Side-chain swaps in a minibinder against a Streptomyces helix-turn-helix protein

Our target is a helix-turn-helix domain-containing protein from Streptomyces.

Target sequence: MSPAAGGEADGETRLVTTELAALAAGVSPATIRKWSSRGKITRYGSTRRALYDLTEIMNAAAVGPTPFPADGT

Starting minibinder: NEEEEEEEEEANSEETRKRLKKELIPILSDLIEDVKEELKRELRKASPSERKAIVEKYTSLLEPIQSVIRRLKAELSQ

Structure prediction before any mutation:
């Protein structure tokens, strides 16, 4: 048994509230909700409490339209 | 009336925002470690032609995370 901090399995999901997601991305909570409604990020949690995956949030904040060509194949 | 307000008593106090920033820093640091381990695994499996793309992918993810940590620490030091 490994004493892995923060994870019960590999491929850890770090779910944070809308406020934490906004702080991480440097945007407003409204922007986070907009990203979710557009399918840019996945919403977790329940209807009364939205949770977001921090890895997706960091990807969404960093990705521009052209900085790395999409899979062109 | 205030009863129209949502139950989302989000932090409108500066103290709560500072607490959230302090909580977020170790979470982001842990994420960086996970990404670095994944990078190492991908490089060990990669052919020479794949290495550049793998390094660029993970670097593009890591740099923004480190930048956020630096910004949060600076904001907490004010």

Every structure and binding outcome here is a computational prediction, and none comes from an assay.

We begin with three swaps in the binder: tyrosine in place of Arg17, glutamine in place of Leu24, and alanine in place of Val68. Arg17 grazes target Leu23, Leu24 nestles against target Leu20, Leu23, Ala24 and Leu54, and Val68 rests on target Ala24 and Met58. Together, the swaps are a predicted setback for binding, and the mutant cannot be placed reliably on the target. A polar amide among those leucines is a plausible cause, though it isn't tested alone. The starting design remains our template, the best design so far.

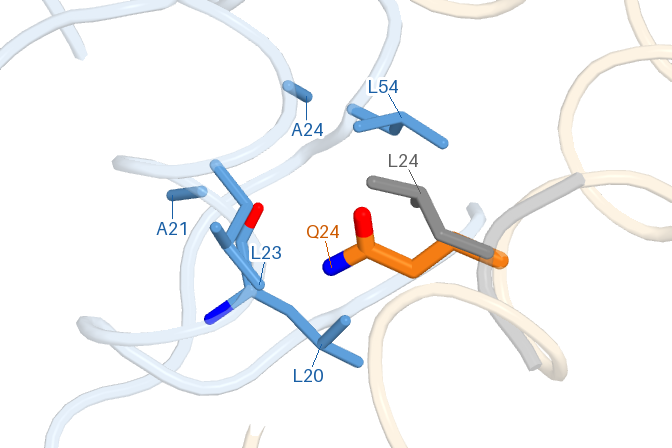
Glutamine in place of binder Leu24, overlaid on the template's pose near target Leu20, Leu23, Ala24 and Leu54, with the old side chain gray, the new one orange and target residues blue. Throughout, dashed lines are the polar contacts of just the one model drawn; the text goes by what most predictions agree on, which may be fewer bonds.

Now take leucine in place of Ile27, which leans on target Leu54 from the binder's first helix. With this swap, the binder is expected to bind about as strongly. The leucine brushes target Arg14, Val16, Leu20 and Leu54, while binder Leu31 settles onto target Thr55. The two isomers seem to serve similarly here, and we keep the template.

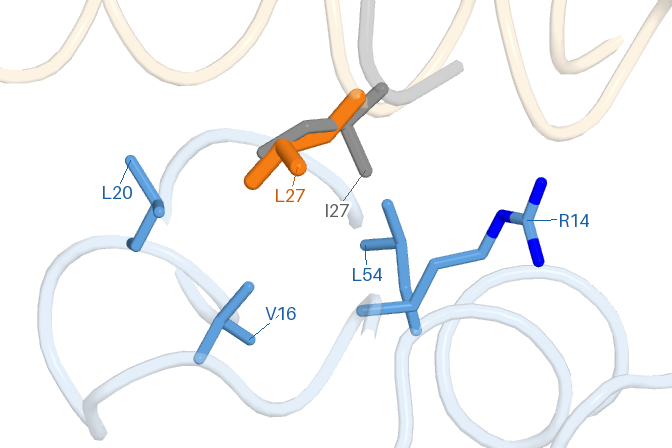
Leucine in place of binder Ile27, with target Arg14, Val16, Leu20 and Leu54.

The next mutant has arginine in place of Lys21, which lies against target Leu23, and threonine in place of Glu56, which has no lasting contact. Compared with the template, predicted binding is roughly equivalent. Arg21 only skims that leucine and Thr56 stays clear, while binder Leu31 meets target Thr55 and binder Leu61 meets target Met58 and Asn59. Small gains and losses may cancel. Neither swap is kept.

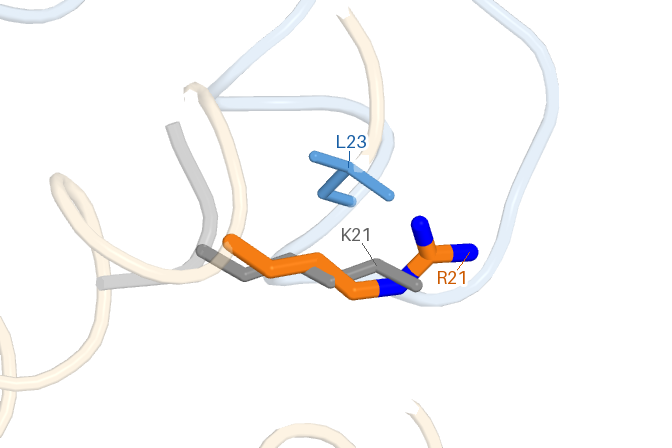
Arginine in place of binder Lys21, beside target Leu23.

Consider glutamate in place of Leu20, methionine in place of Leu24, and glutamate in place of Asp30. Both binder leucines sit against target Leu20 and Leu23, with Leu24 also reaching Ala24 and Leu54, while Asp30 grazes target Arg14. In this mutant, the modelled interaction is weakened, and no trustworthy pose emerges. I suspect the charge at position 20, facing a greasy surface close to target Glu19, but the other swaps could contribute.

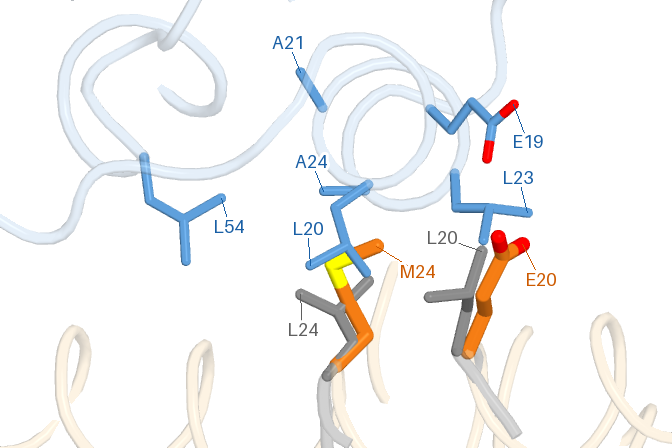
Methionine in place of binder Leu24 and glutamate in place of binder Leu20, overlaid on the template's pose near target Glu19, Leu20, Leu23, Ala24 and Leu54.

Then we have lysine in place of Glu10, which makes no steady contact, and phenylalanine in place of Leu28, which presses on target Leu54. Against the template, this pair likely loses on binding, by a wide margin. There is no dependable complex to inspect. An aromatic ring may be too bulky for the leucine's space, although we can't separate that from the charge reversal.

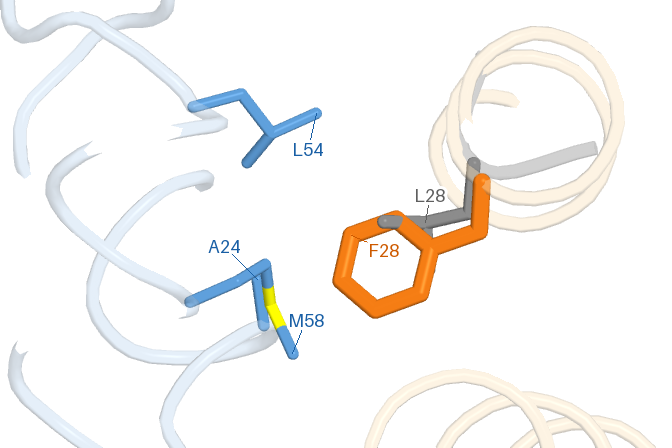
Phenylalanine in place of binder Leu28, overlaid on the template's pose near target Ala24, Leu54 and Met58.

Here is asparagine in place of Glu10, methionine in place of Leu20, and arginine in place of Glu56. Of the old residues, only Leu20 holds on to the target, at its Leu20 and Leu23. Introduced together, these swaps set predicted binding back. The methionine keeps those partners and adds target Glu19, the other two new residues stay out of contact, and binder Leu31 reaches target Thr55. But binder Lys21 comes off target Leu23, and binder Pro64 off target Ala62. Those losses may outweigh the gains.

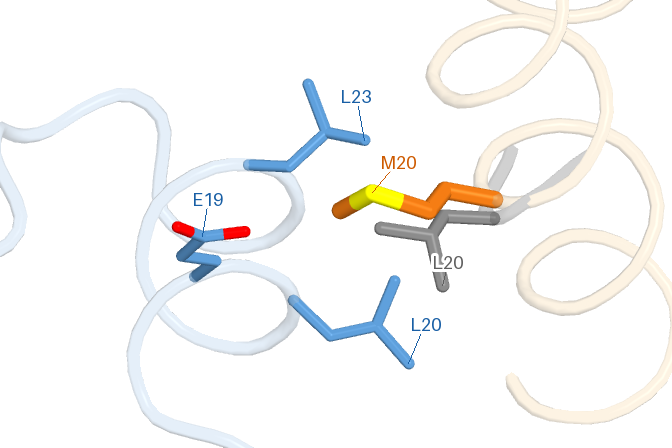
Methionine in place of binder Leu20, with target Glu19, Leu20 and Leu23.

Over on the binder's second helix, we try alanine in place of Pro64, which sits on target Ala62. With this single swap, the binder is predicted to bind more strongly. The alanine touches target Met58 and Ala62 only lightly, but binder Leu61 now packs against Met58. Proline lacks the backbone hydrogen that a helix uses for hydrogen bonding, so alanine may let this helix form and seat more comfortably. This mutant becomes the template.

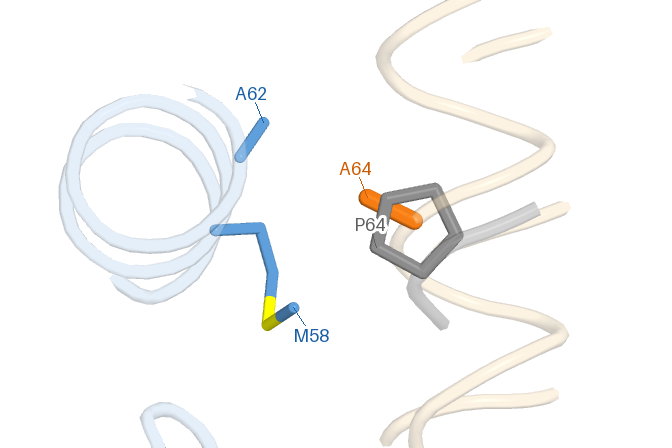
Alanine in place of binder Pro64, with target Met58 and Ala62.

Farther along that helix comes tyrosine in place of Arg71, which skims target Ala24, Ala25 and Gly26, where a target helix ends. Compared with the template, predicted binding is much weaker, and the mutant finds no convincing pose. Helix ends like this expose backbone carbonyls, which a flexible, positive side chain may suit far better than a stiff ring. A light contact can evidently matter.

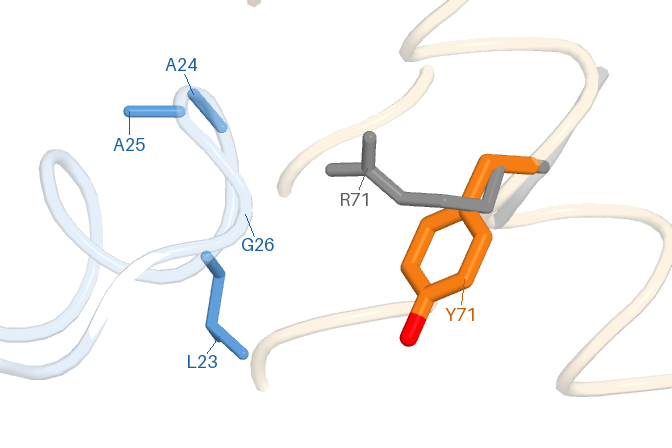
Tyrosine in place of binder Arg71, overlaid on the template's pose near target Leu23, Ala24, Ala25 and Gly26.

Back on the first helix, we put alanine in place of Leu31, which in this template rests on target Leu54. In this mutant, the computed interaction is weakened. The alanine just brushes target Arg14 and Leu54, so a methyl group is probably too short to maintain the packing.

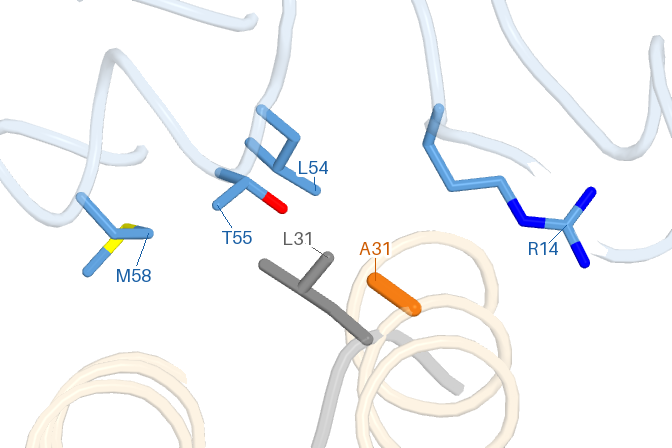
Alanine in place of binder Leu31, with target Arg14, Leu54, Thr55 and Met58.

What about asparagine in place of that same Leu31, the partner of target Leu54? Against the template, it likely loses on binding. The asparagine still lies against Leu54 and adds a hydrogen bond to target Thr55. In this setting, that bond may not repay the cost of taking a polar group out of water. The template keeps its leucine.

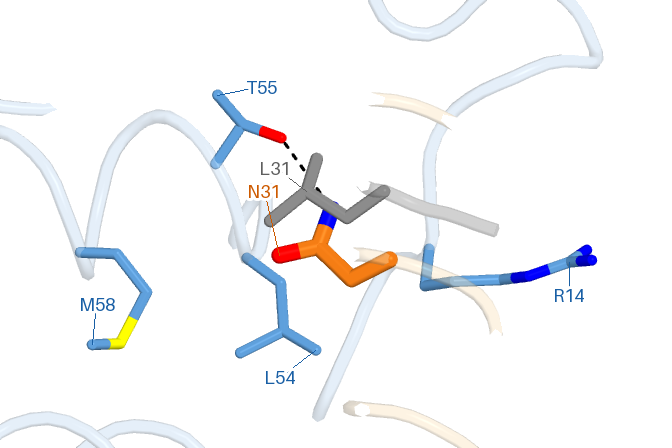
Asparagine in place of binder Leu31, with target Arg14, Leu54, Thr55 and Met58.

Now combine phenylalanine in place of Leu31 with leucine in place of Arg71. The old residues respectively contact target Leu54 and skim target Ala24, Ala25 and Gly26. The pair is a large predicted setback for binding, with no reliable pose. Losing the arginine could be enough, given the tyrosine mutant, so we learn little about phenylalanine itself.

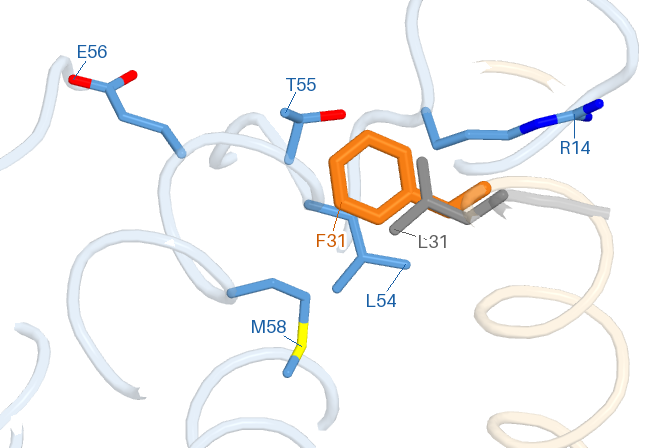
Phenylalanine in place of binder Leu31, overlaid on the template's pose near target Arg14, Leu54, Thr55 and Met58.

Next is glycine in place of Arg17, which makes only glancing contact with target Leu23. Edited this way, the binder is expected to bind far less strongly, and its position on the target becomes uncertain. So faint a contact doesn't explain that. Glycine favors a flexible backbone and may loosen the first helix just ahead of its binding leucines.

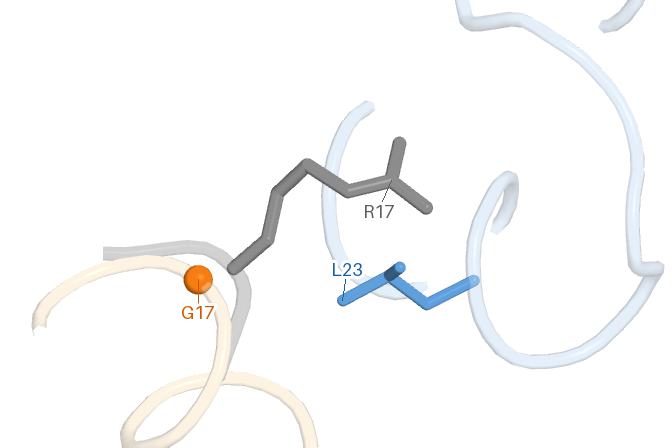
Glycine in place of binder Arg17, overlaid on the template's pose beside target Leu23.

This mutant brings together asparagine in place of Leu31, arginine in place of Glu38, and alanine in place of Val68. Leu31 rests on target Leu54, Glu38 has no steady partner, and Val68 sits on target Ala24 and Met58. Compared with the template, predicted binding is stronger. Asn31 again packs against Leu54 and hydrogen-bonds to target Thr55, Arg38 grazes target Asp10, and Ala68 lightly touches the valine's old partners. Elsewhere, binder Leu20 gains target Glu19, binder Leu28 gains target Met58, and binder Asp30 gains target Arg14.

Remember that asparagine alone fared worse, so its company matters. Perhaps the smaller residue at 68 lets the helices settle differently, or the positive charge at 38 suits the target's acidic loop. We can't divide the credit, and all three swaps enter the template.

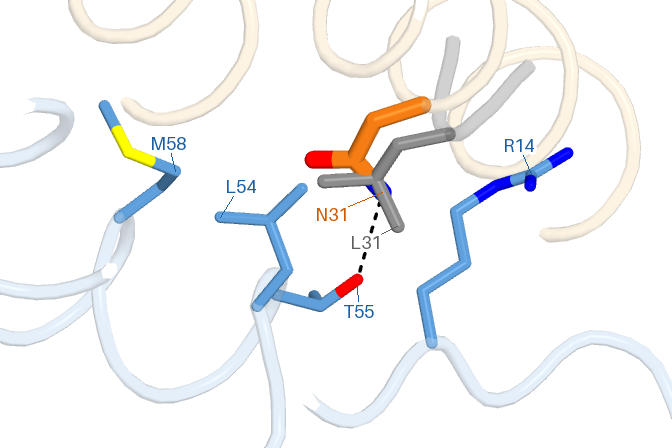
Asparagine in place of binder Leu31 in the triple mutant, with target Arg14, Leu54, Thr55 and Met58.

From there, we try methionine in place of Leu61 and tryptophan in place of Arg71. Leu61 lies on target Met58 and Asn59, and in the new template Arg71 hydrogen-bonds to the backbone of target Leu23 and Ala24. In this mutant, the modelled interaction is greatly weakened, and no credible pose remains. Tryptophan probably can't reproduce those bonds, though the methionine may also play a part.

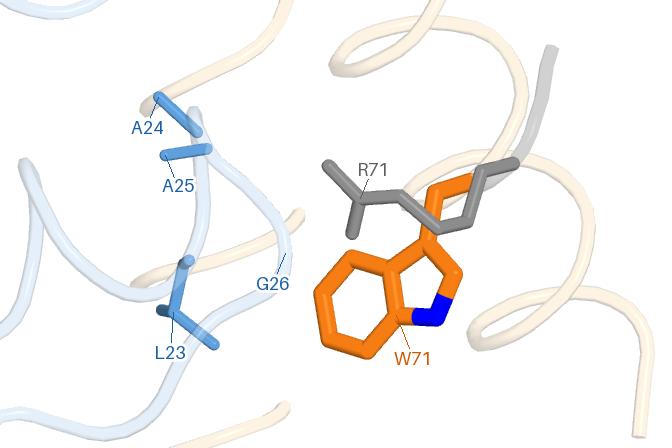
Tryptophan in place of binder Arg71, overlaid on the template's pose near target Leu23, Ala24, Ala25 and Gly26.

Take lysine in place of Ile65, which packs against target Met58, and glutamate in place of Arg71, with its bonds to the target backbone. Against the template, this pair likely loses heavily on binding. The complex can't be modelled with confidence. Either swap could be responsible: lysine brings charge to a hydrophobic contact, and glutamate offers carbonyl oxygens a negative charge and no hydrogen-bond donor.

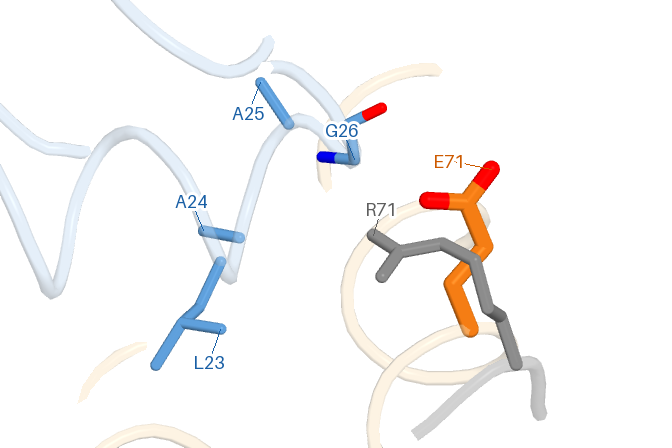
Glutamate in place of binder Arg71, overlaid on the template's pose near target Leu23, Ala24, Ala25 and Gly26.

We return to leucine in place of Ile27, this time with arginine in place of Glu37. Ile27 now only brushes target Arg14 and Leu54, and Glu37 has no lasting contact. The pair is predicted to be a roughly neutral change for binding. Leu27 brushes the same residues, and Arg37 just reaches target Glu12, apparently too loosely to help. The template stays as it is.

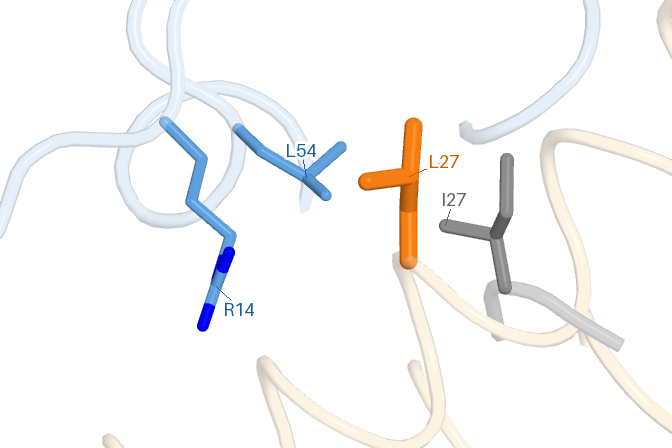
Leucine in place of binder Ile27, with target Arg14 and Leu54.

Now for phenylalanine in place of Ser60, valine in place of Ala68, and valine in place of Arg71. Ser60 grazes target Ala62, Ala68 grazes target Ala24 and Met58, and Arg71 bonds to the backbone of target Leu23 and Ala24. So edited, the binder is expected to bind much less strongly, and it has no well-defined pose. A valine side chain can't make the arginine's hydrogen bonds, and added bulk at 60 and 68 may compound the loss.

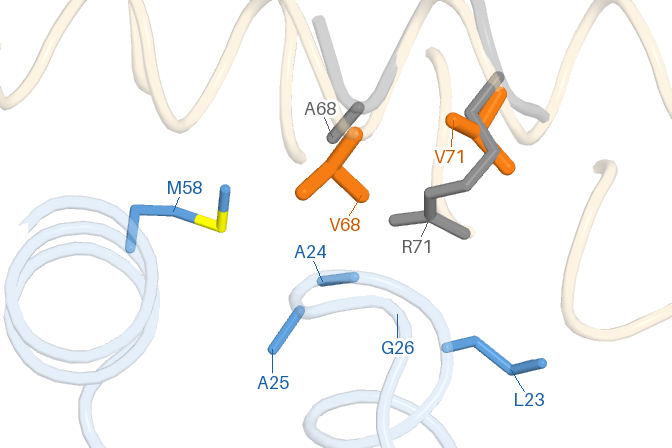
Valines in place of binder Arg71 and Ala68, overlaid on the template's pose near target Leu23, Ala24, Ala25, Gly26 and Met58.

Consider isoleucine in place of Glu7, which has no steady contact, and serine in place of Asp34, which forms a salt bridge with target Arg14. Compared with the template, predicted binding is stronger. Ile7 stays clear of the target, and Ser34 lightly touches target Glu12. The salt bridge is gone and binder Asp30 also leaves Arg14, while binder Ile27 packs against it. Shedding negative charge may ease the approach to target Asp10 and Glu12, although neither swap is tested alone. Both are kept.

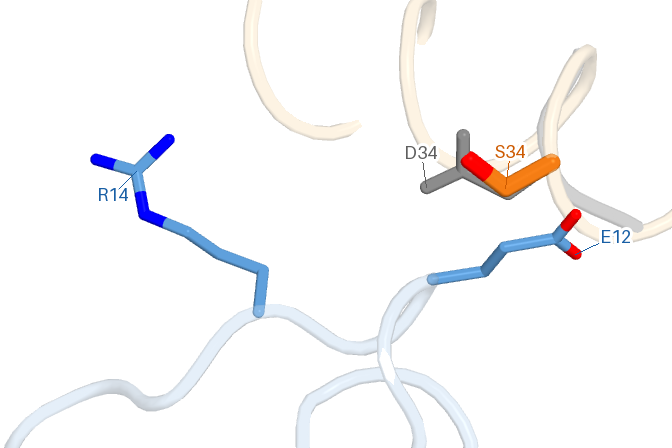
Serine in place of binder Asp34, with target Glu12 and Arg14.

That mutant is the best design overall, with a confidently modelled interface and predicted binding far better than at the start. It carries Ile7, Asn31, Ser34, Arg38, Ala64 and Ala68.

Final sequence: NEEEEEIEEEANSEETRKRLKKELIPILSDNIESVKERLKRELRKASPSERKAIVEKYTSLLEAIQSAIRRLKAELSQ

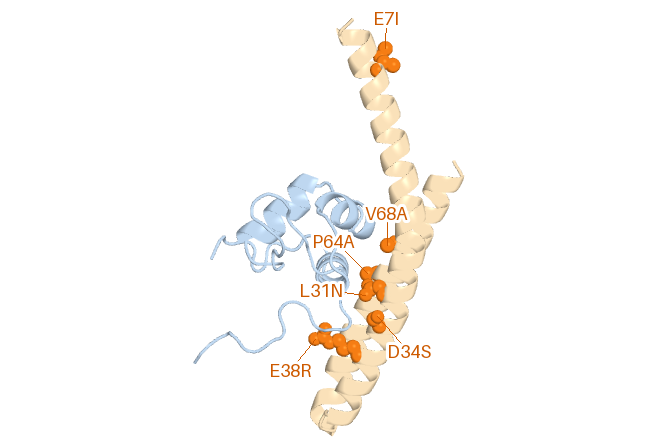
The whole final complex, with the target pale blue, the binder pale orange and the side chains that differ from the start as orange spheres.

So what does this target want? The predictions favor a hydrophobic center made of aliphatic side chains. On the binder's first helix, Leu20, Leu24 and Leu28 together cover target Leu20, Leu23, Ala24, Leu54 and Met58, flanked by binder Lys21 on target Leu23 and, at 27, isoleucine or leucine near target Arg14. On the second, Leu61 and Ile65 meet target Met58, and alanine is favored over proline at 64, opposite target Ala62.

Around that center, the predictions favor well-placed polar groups. Binder Arg71 bonds to the backbone of target Leu23 and Ala24, and every mutant that replaces it fares far worse. In the final model, binder Arg38 and Arg41 form salt bridges with target Asp10 and Glu12, while the bridge from position 34 appears dispensable. Binder Asn31, bonded to target Thr55, is favored only in combination with Arg38 and Ala68.

The predictions argue against glycine at binder position 17, alanine at 31 and giving up the arginine at 71. More tentatively, since those swaps come only in groups, they argue against polar or charged side chains at 20, 24 and 65, and against an aromatic ring at 28.